Engineer: Which surface does this nanobody cover on its target, the LPS-assembly lipoprotein from Thalassovita?

The target sequence: MWLSKRRNFLALISAVALTGCGFTPVYAPGGAGAQLQGAVFATDPTTRDEQLLVQQLESRLGRATTARYLLDYQLEVSQQRMAVLESNTTARFNLIGEVKYQLKDADTEATLFTGSARQFTGYSTTGTTAATISSERDARARLSVILADQIVAQLLLNTADLGL

The starting nanobody: QVKLEESGGGSVQAGGSLRLSCAASGHIPSGYNMGWFRQVPGKEREGVARIHLSRGVTWYADSVRDRFTISQDNAKNTVYLQMNSLKLEDTAIYYCTLYSRKPFGGKSKPDVWGQGTQVTVSS

Co-folded model of the target and the binder:
Amino acid sequence: MWLSKRRNFLALISAVALTGCGFTPVYAPGGAGAQLQGAVFATDPTTRDEQLLVQQLESRLGRATTARYLLDYQLEVSQQRMAVLESNTTARFNLIGEVKYQLKDADTEATLFTGSARQFTGYSTTGTTAATISSERDARARLSVILADQIVAQLLLNTADLGL
Amino acid sequence: QVKLEESGGGSVQAGGSLRLSCAASGHIPSGYNMGWFRQVPGKEREGVARIHLSRGVTWYADSVRDRFTISQDNAKNTVYLQMNSLKLEDTAIYYCTLYSRKPFGGKSKPDVWGQGTQVTVSS
């Protein structure tokens, strides 16, 4: 008797789940992910930070062969001293990354979506010069990856605003 | 400084094919694009196709998508426009173009223009 009630309850939950859709899954046919895959041409990178940003964008969205959308971006990375020792020597830096971007129709160049992201990473200067250089490089790489992933997430989450 | 020379224009019946060529003389910096515009008499010039020379990414106007193919031969510093399934409305002067500017869209204006080559499609 309790098994038949569990089966009926599970059947009701399944029926509600099947009827509870008002949105398209991101990577389903006709979803935003499917329409963006291999179709986005990101602006040519001019710095190492931008190269890493574009690499991660292409890892997530696919490399374009024929551009249907253009992705213009302005990436700024700055440093902020976070810990200063009694010797007036900086022991840590924050890297602050800001990206503003536009997704455009490749034919008309009309803006389809505008967004931005801001993130932070940090690194230590308390090692050797070589260790400090390596730590900064790794922090910049992490920052570029995080910003790229946020751009992709924003594009995928805003399917209705993209007109896709 | 860079000069563009088109060739391959002419007359063809509707449904036919033509291949345009554009040779660039001089050095083309990294990140530049080449492409094709066309001008129907009495109308503004419109973008037809573009190729990013170093990345190989292409763009096509909707009116020619799936009928025209842009390609390149980097060894000869040359781009090609293969025009298939030609229609009467494809009749125009076709210009080879060079771009130093972004974005890579159809409305971006070229920095260098070729002399143009006539393409005439008849029924």

Analyst: It covers strand residues and neighbouring loops around the target's Phe41. Binder CDR2 lies against target Phe41, Asp44 and the Ala64 to Ala67 loop, while CDR3 reaches target Ala106 to Glu109. Numbering is sequential along each chain, not an antibody scheme. Every structure and outcome here comes from computation, and none from an assay.

Engineer: With the start as our reference, does a variant combining glycine 31 to lysine, valine 57 to lysine and proline 103 to tyrosine hold the target more tightly?

Analyst: Seemingly not; its predicted grip loosens drastically, and no reliable pose emerges. Binder Gly31 and Pro103 only graze the target, whereas Val57 in CDR2 nestles against target Phe41, Ala64 and Ala67. A charged lysine may suit that nonpolar patch poorly, but three simultaneous mutations leave the blame unassigned.

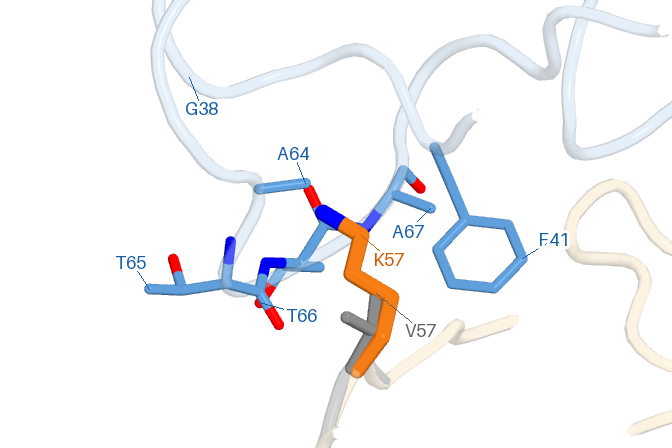
Valine 57 to lysine, overlaid on the earlier pose near target Phe41, Ala64 and Ala67, with the old side chain gray, the new one orange and target residues blue. Only one of the repeated predictions is pictured each time, with dashes for its possible hydrogen bonds; the text counts only contacts that most of the models share.

Engineer: Tell me if arginine 55 to lysine compromises binding.

Analyst: Yes, predicted binding is compromised. Arg55 in CDR2 rests on target Phe41, hydrogen-bonds to the Ala42 backbone and forms salt bridges with Asp44 and Glu58. Lysine keeps only the Asp44 bridge. Charge alone seems insufficient: arginine's broad, flat tip can serve several partners at once.

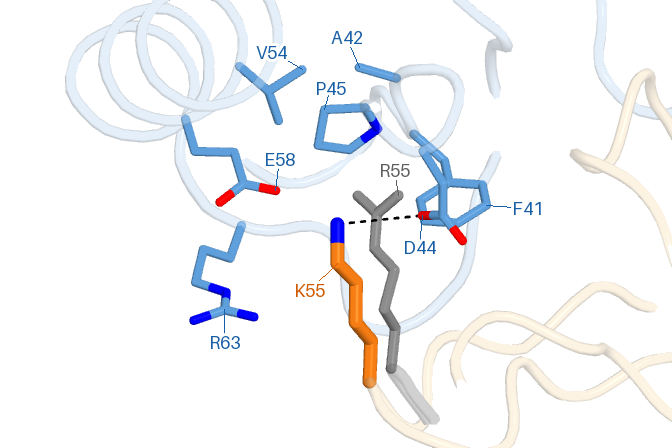
Arginine 55 to lysine, with target Phe41, Ala42, Asp44 and Glu58.

Engineer: Is binding better after valine 57 to leucine, or not?

Analyst: Not. It's predicted to be far worse, with no credible pose. Leucine is nonpolar too, but longer, so the space against target Phe41, Ala64 and Ala67 probably limits size.

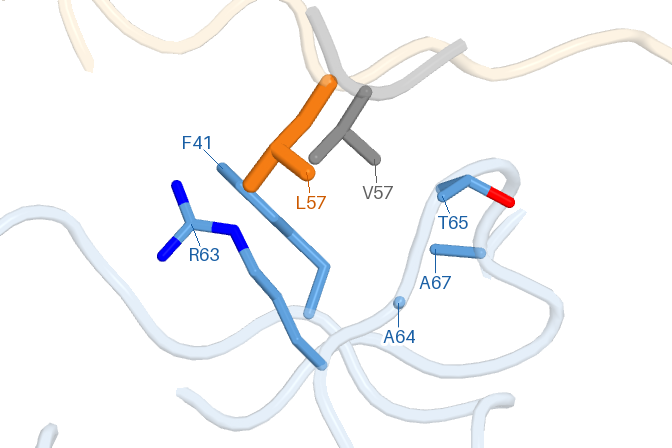
Valine 57 to leucine, with target Phe41, Ala64 and Ala67.

Engineer: Does the glycine 31 to isoleucine variant hold on more tightly?

Analyst: Seemingly not; its modelled grip stays similar. Either residue at this CDR1 position merely brushes target Asp44, so the added bulk finds little to engage. The reference keeps glycine.

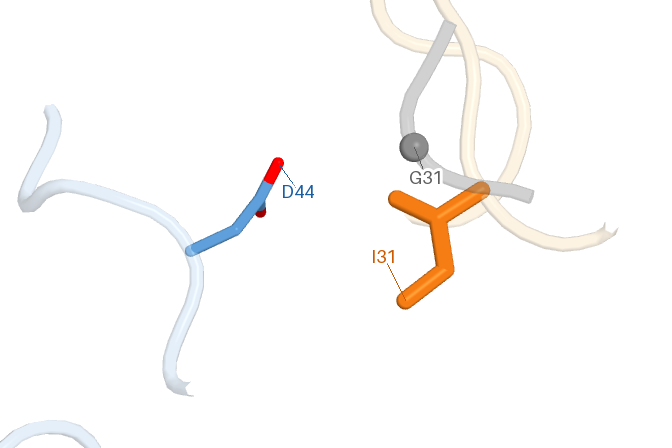
Glycine 31 to isoleucine, with target Asp44.

Engineer: Tell me if valine 57 to isoleucine compromises binding.

Analyst: Yes, severely in the prediction, and the pose becomes uncertain. Isoleucine retains valine's branching and adds just one carbon, which suggests very little spare room beside target Phe41 and the two alanines.

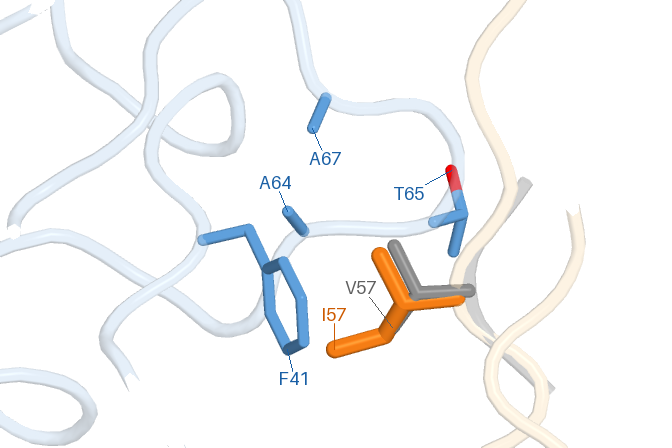
Valine 57 to isoleucine, with target Phe41, Ala64 and Ala67.

Engineer: Is binding better after arginine 55 to methionine, or not?

Analyst: Not. It's computed to be worse. Methionine still lies on target Phe41 but gives up the salt bridges and the backbone hydrogen bond. Binder Val57 and Phe104 also leave target Ala67, and binder Trp59 loses its bond to target Asp107. Taken with lysine, this suggests the site needs arginine's packing and polar bonds together.

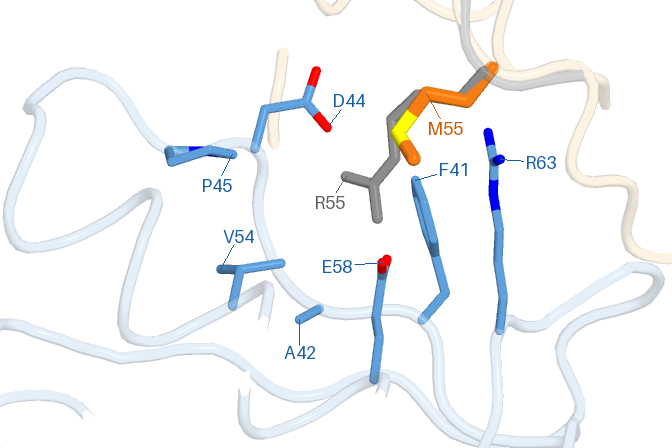
Arginine 55 to methionine, with target Phe41, Ala42, Asp44 and Glu58.

Engineer: Does the phenylalanine 104 to valine variant grip more tightly?

Analyst: Seemingly not; the predicted grip loosens, and no dependable pose remains. Phe104 in CDR3 leans on target Phe41 and Ala67, and valine may be too short to reach them.

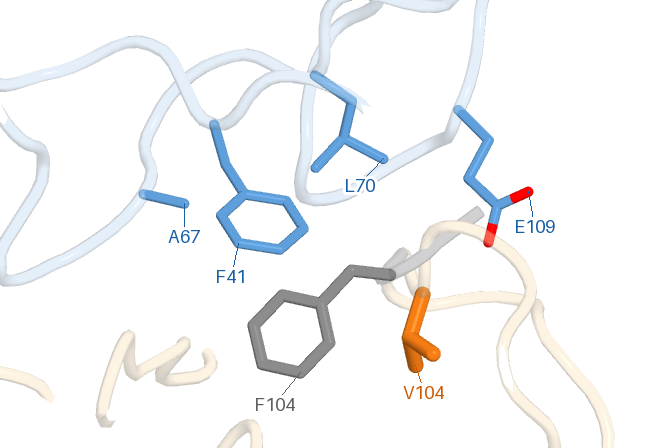
Phenylalanine 104 to valine, with target Phe41, Ala67 and Leu70.

Engineer: Tell me if phenylalanine 104 to leucine compromises binding.

Analyst: It doesn't; it strengthens predicted binding, and this variant becomes the reference. Leucine keeps the contact with target Phe41 and drops the one with Ala67. It may offer the reach valine lacks while fitting more easily than a ring, though the contacts alone don't explain the gain.

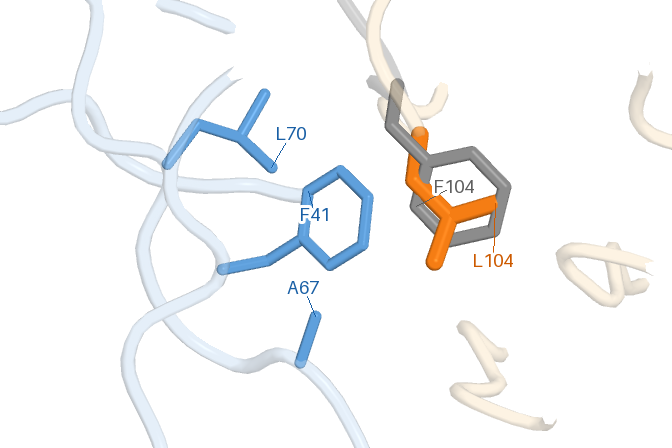
Phenylalanine 104 to leucine, with target Phe41, Ala67 and Leu70.

Engineer: Is binding better after valine 57 to leucine, arginine 101 to asparagine and glycine 106 to asparagine together, or not?

Analyst: Not. It's predicted to be much worse, without a trustworthy pose. In CDR3, Arg101 normally bonds to the backbone of target Pro45, and Gly106 pairs backbones with target Ala106. Leucine 57 is very damaging by itself, so we learn little about either asparagine.

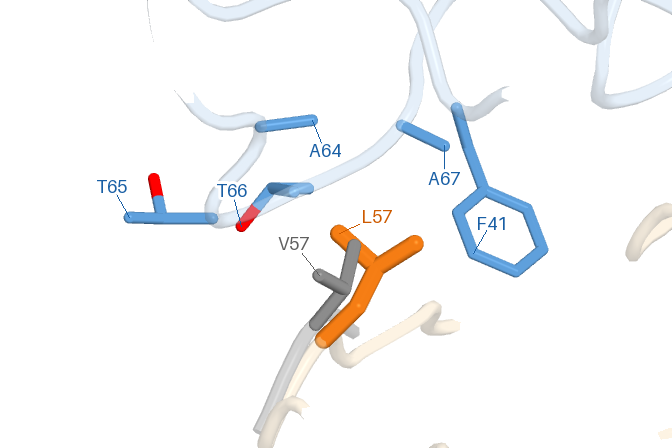
Valine 57 to leucine in the triple variant, with target Phe41, Ala64 and Ala67.

Engineer: Does the arginine 101 to tyrosine variant hold on more tightly?

Analyst: Seemingly not; its computed grip loosens. Tyrosine trades the bond to target Pro45 for packing on Leu70 and Asp72, plus a hydrogen bond to Asp72. The pose shifts, taking binder Leu104 from target Phe41 to Asp72 and Gln102. Binder His52 stops packing on target Asp44, and binder Trp59 loses its bond to target Asp107. The new contacts apparently don't repay those losses.

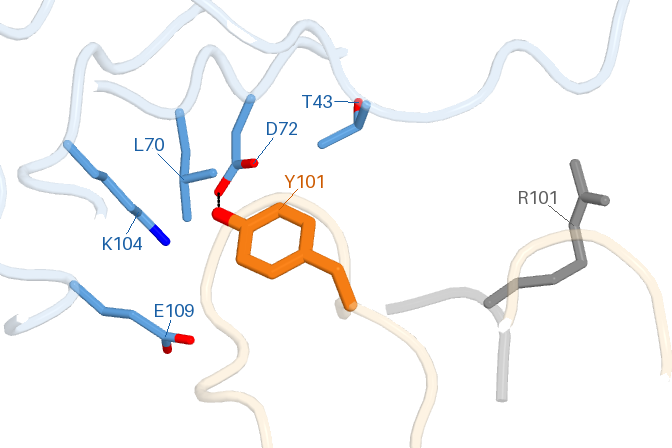
Arginine 101 to tyrosine, with target Leu70 and Asp72.

Engineer: Tell me if serine 100 to arginine compromises binding.

Analyst: No, predicted binding is intact, at about the same level. Neither residue at this CDR3 position makes lasting contact with the target, so the reference keeps serine.

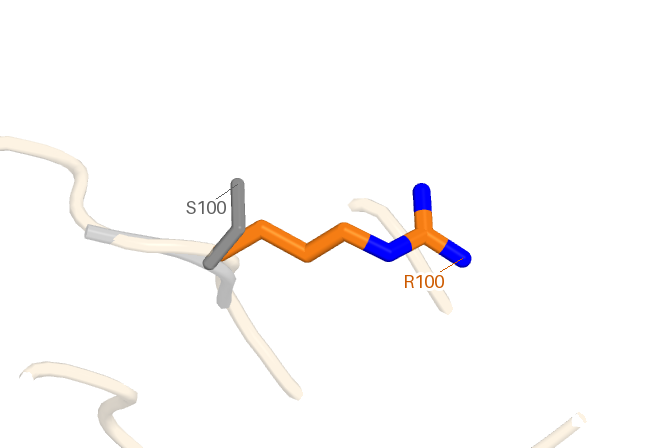
Serine 100 to arginine, with no target residue near enough to draw.

Engineer: Is binding better after methionine 34 to valine, arginine 101 to tyrosine and leucine 104 to phenylalanine together, or not?

Analyst: Better, yes, by prediction, and all three enter the reference. The pose shifts. Binder Tyr101 lies against target Thr43, Leu70, Asp72 and Glu109, hydrogen-bonding to Asp72 and Lys104. Binder position 104 leaves target Phe41, and its new ring spreads over target Asp72, Tyr73, Gln74, Tyr101 and Gln102, while its backbone bonds to Asp72.

Each aromatic residue fares worse without the other mutations, so the two may cooperate, with phenylalanine covering this strand surface more fully than leucine. Val34 in CDR1 makes no steady target contact, but an indirect contribution can't be excluded.

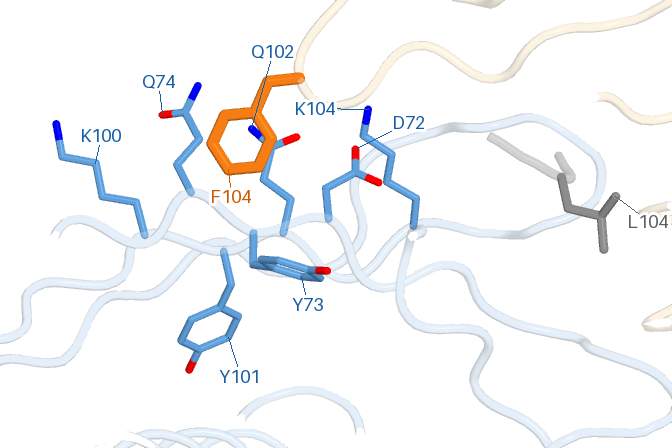
Leucine 104 to phenylalanine in the triple variant, with target Asp72, Tyr73, Gln74, Tyr101 and Gln102.

Engineer: Does the valine 57 to glutamate variant hold on more tightly?

Analyst: Seemingly not; its predicted grip loosens sharply, and no convincing pose survives. Binder Val57 still sits against target Phe41 and Ala64. Glutamate is both longer and charged, probably a poor match for a cramped nonpolar spot.

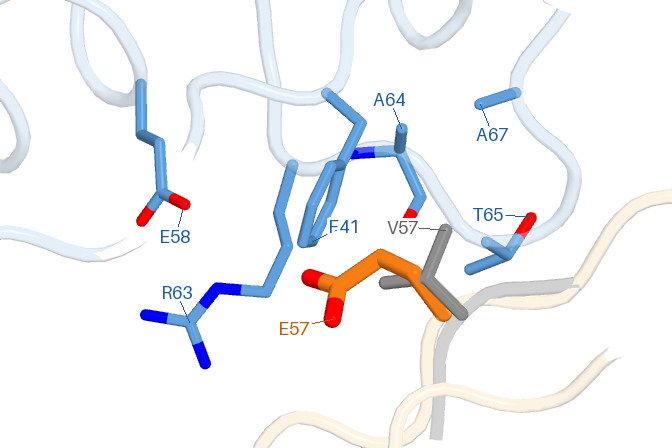
Valine 57 to glutamate, with target Phe41, Glu58 and Ala64.

Engineer: Tell me if phenylalanine 104 to isoleucine compromises binding.

Analyst: Yes, heavily, according to the prediction. Isoleucine keeps only the contact with target Gln74, and binder Tyr101 also loses target Thr43 and Asp72. In this pose, the flat ring seems both to cover the strands and to steady its neighbour.

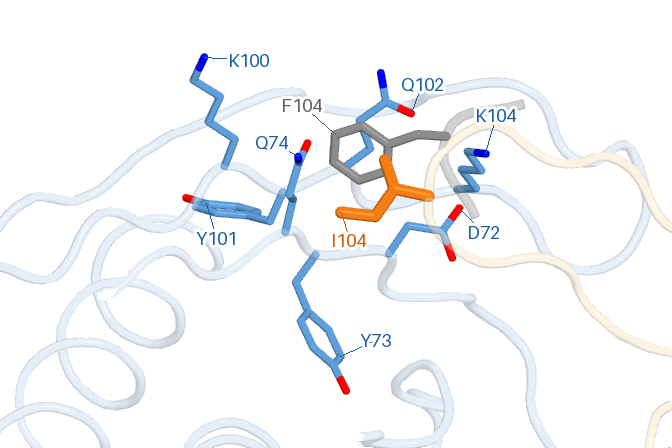
Phenylalanine 104 to isoleucine, with target Asp72, Gln74 and Gln102.

Engineer: Is binding better after the binder's tyrosine 101 to aspartate, or not?

Analyst: Not. It's modelled as worse. Aspartate finds no stable partner, and binder Pro103 and Phe104 lose their packing and backbone bond, respectively, with target Asp72. New contacts from binder Gly106 and Lys107 don't compensate. A short acid presumably lacks the reach, and target Asp72 may repel it.

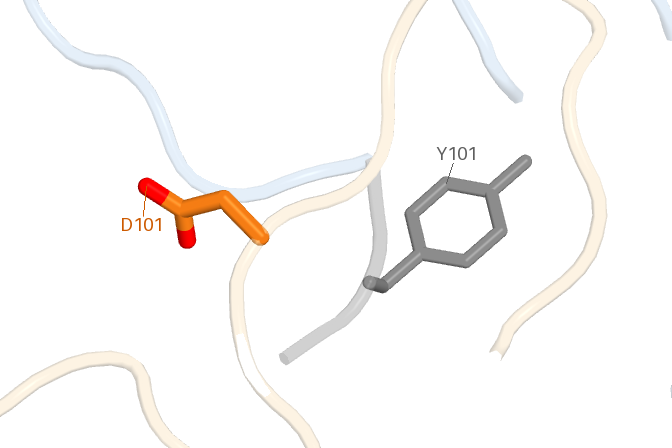
Tyrosine 101 to aspartate, with no target residue near enough to draw.

Engineer: Does the variant taking binder tyrosine 101 to histidine grip more tightly?

Analyst: Seemingly not; its predicted grip loosens greatly. Histidine only skims target Asp44, and the same neighbouring contacts with target Asp72 vanish. A ring alone seems insufficient without tyrosine's length and hydroxyl. The contacts don't explain why histidine does worse than aspartate.

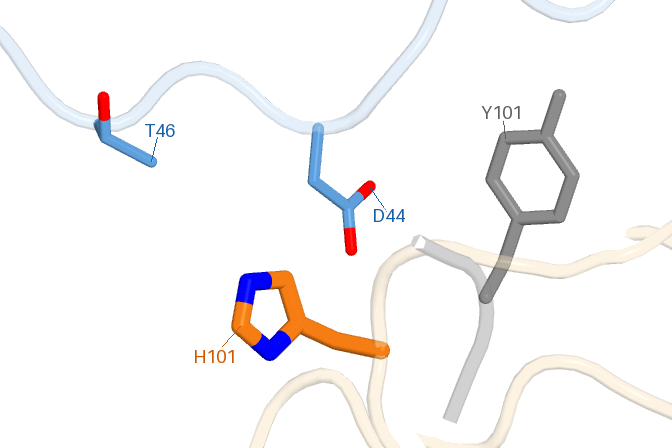
Tyrosine 101 to histidine, with target Asp44 and Thr46.

Engineer: Tell me if valine 57 to leucine compromises binding in the current reference.

Analyst: Yes, predicted binding falls steeply, again with no reliable pose. The rearranged CDR3 contacts apparently leave no extra room beside target Phe41 and Ala64.

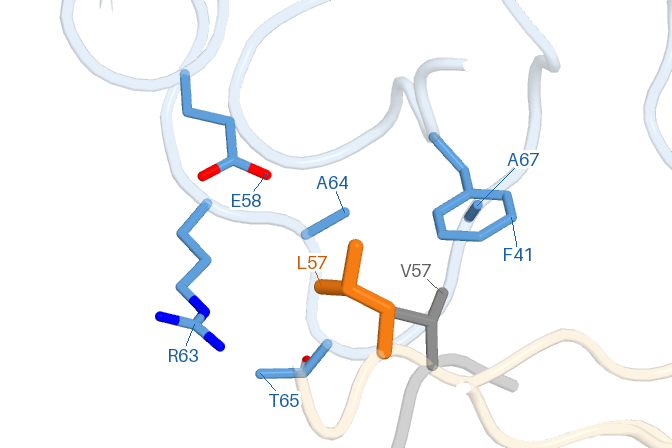
Valine 57 to leucine, with target Phe41 and Ala64.

Engineer: Is binding better after asparagine 33 to isoleucine, or not?

Analyst: Better, yes, in the prediction, so it joins the reference. Neither residue at this CDR1 position touches the target consistently. Elsewhere, binder His52 regains its packing on target Asp44 and binder Asp62 gains a hydrogen bond with target Asp107, while binder Arg50 loses one to target Ala106. Isoleucine may help settle the loops, but no direct contact explains the gain.

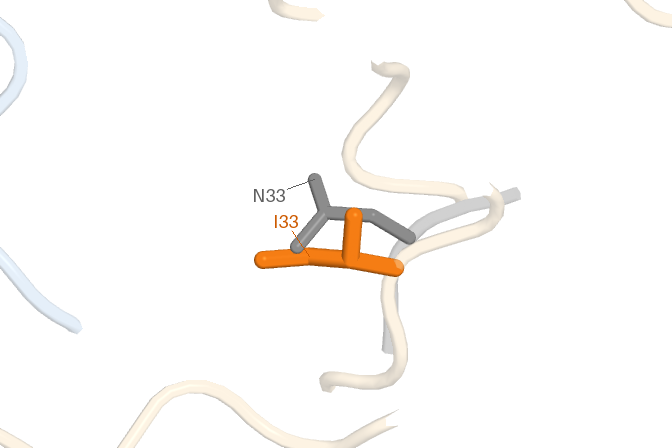
Asparagine 33 to isoleucine, with no target residue near enough to draw.

Engineer: Which design comes out best overall?

Analyst: This latest reference, predicted to bind far better than the start, with a confidently modelled interface. It carries Ile33, Val34 and Tyr101, with position 104 back at phenylalanine.

Its sequence: QVKLEESGGGSVQAGGSLRLSCAASGHIPSGYIVGWFRQVPGKEREGVARIHLSRGVTWYADSVRDRFTISQDNAKNTVYLQMNSLKLEDTAIYYCTLYSYKPFGGKSKPDVWGQGTQVTVSS

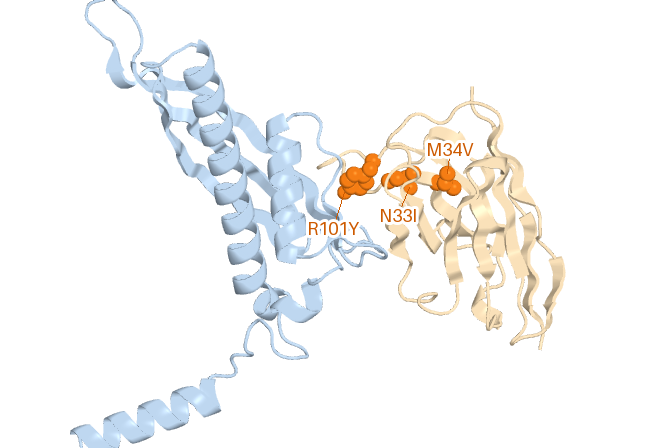
The final complex, with the target pale blue, the binder pale orange and side chains that differ from the start as orange spheres.

Engineer: So what does this target want from a binder?

Analyst: The predictions favor two anchors. One is CDR2 around target Phe41: arginine at binder position 55 to bridge target Asp44 and Glu58, and a small nonpolar valine at 57 beside target Ala64. Binder His52, Thr58 and Trp59 add hydrogen bonds or packing, though no variant tests them.

The other is an aromatic pair in CDR3: tyrosine at 101, bonding to target Asp72 and Lys104, and phenylalanine at 104, lying across the strands. They are favored together and alongside Val34, since leucine is preferred at 104 in the earlier pose. Isoleucine at 33 seems to help indirectly, while the mutations tried alone at 31 and 100 change little.

The predictions argue against larger or charged side chains at 57, lysine or methionine at 55, valine or isoleucine at 104, and aspartate or histidine in place of the binder's Tyr101.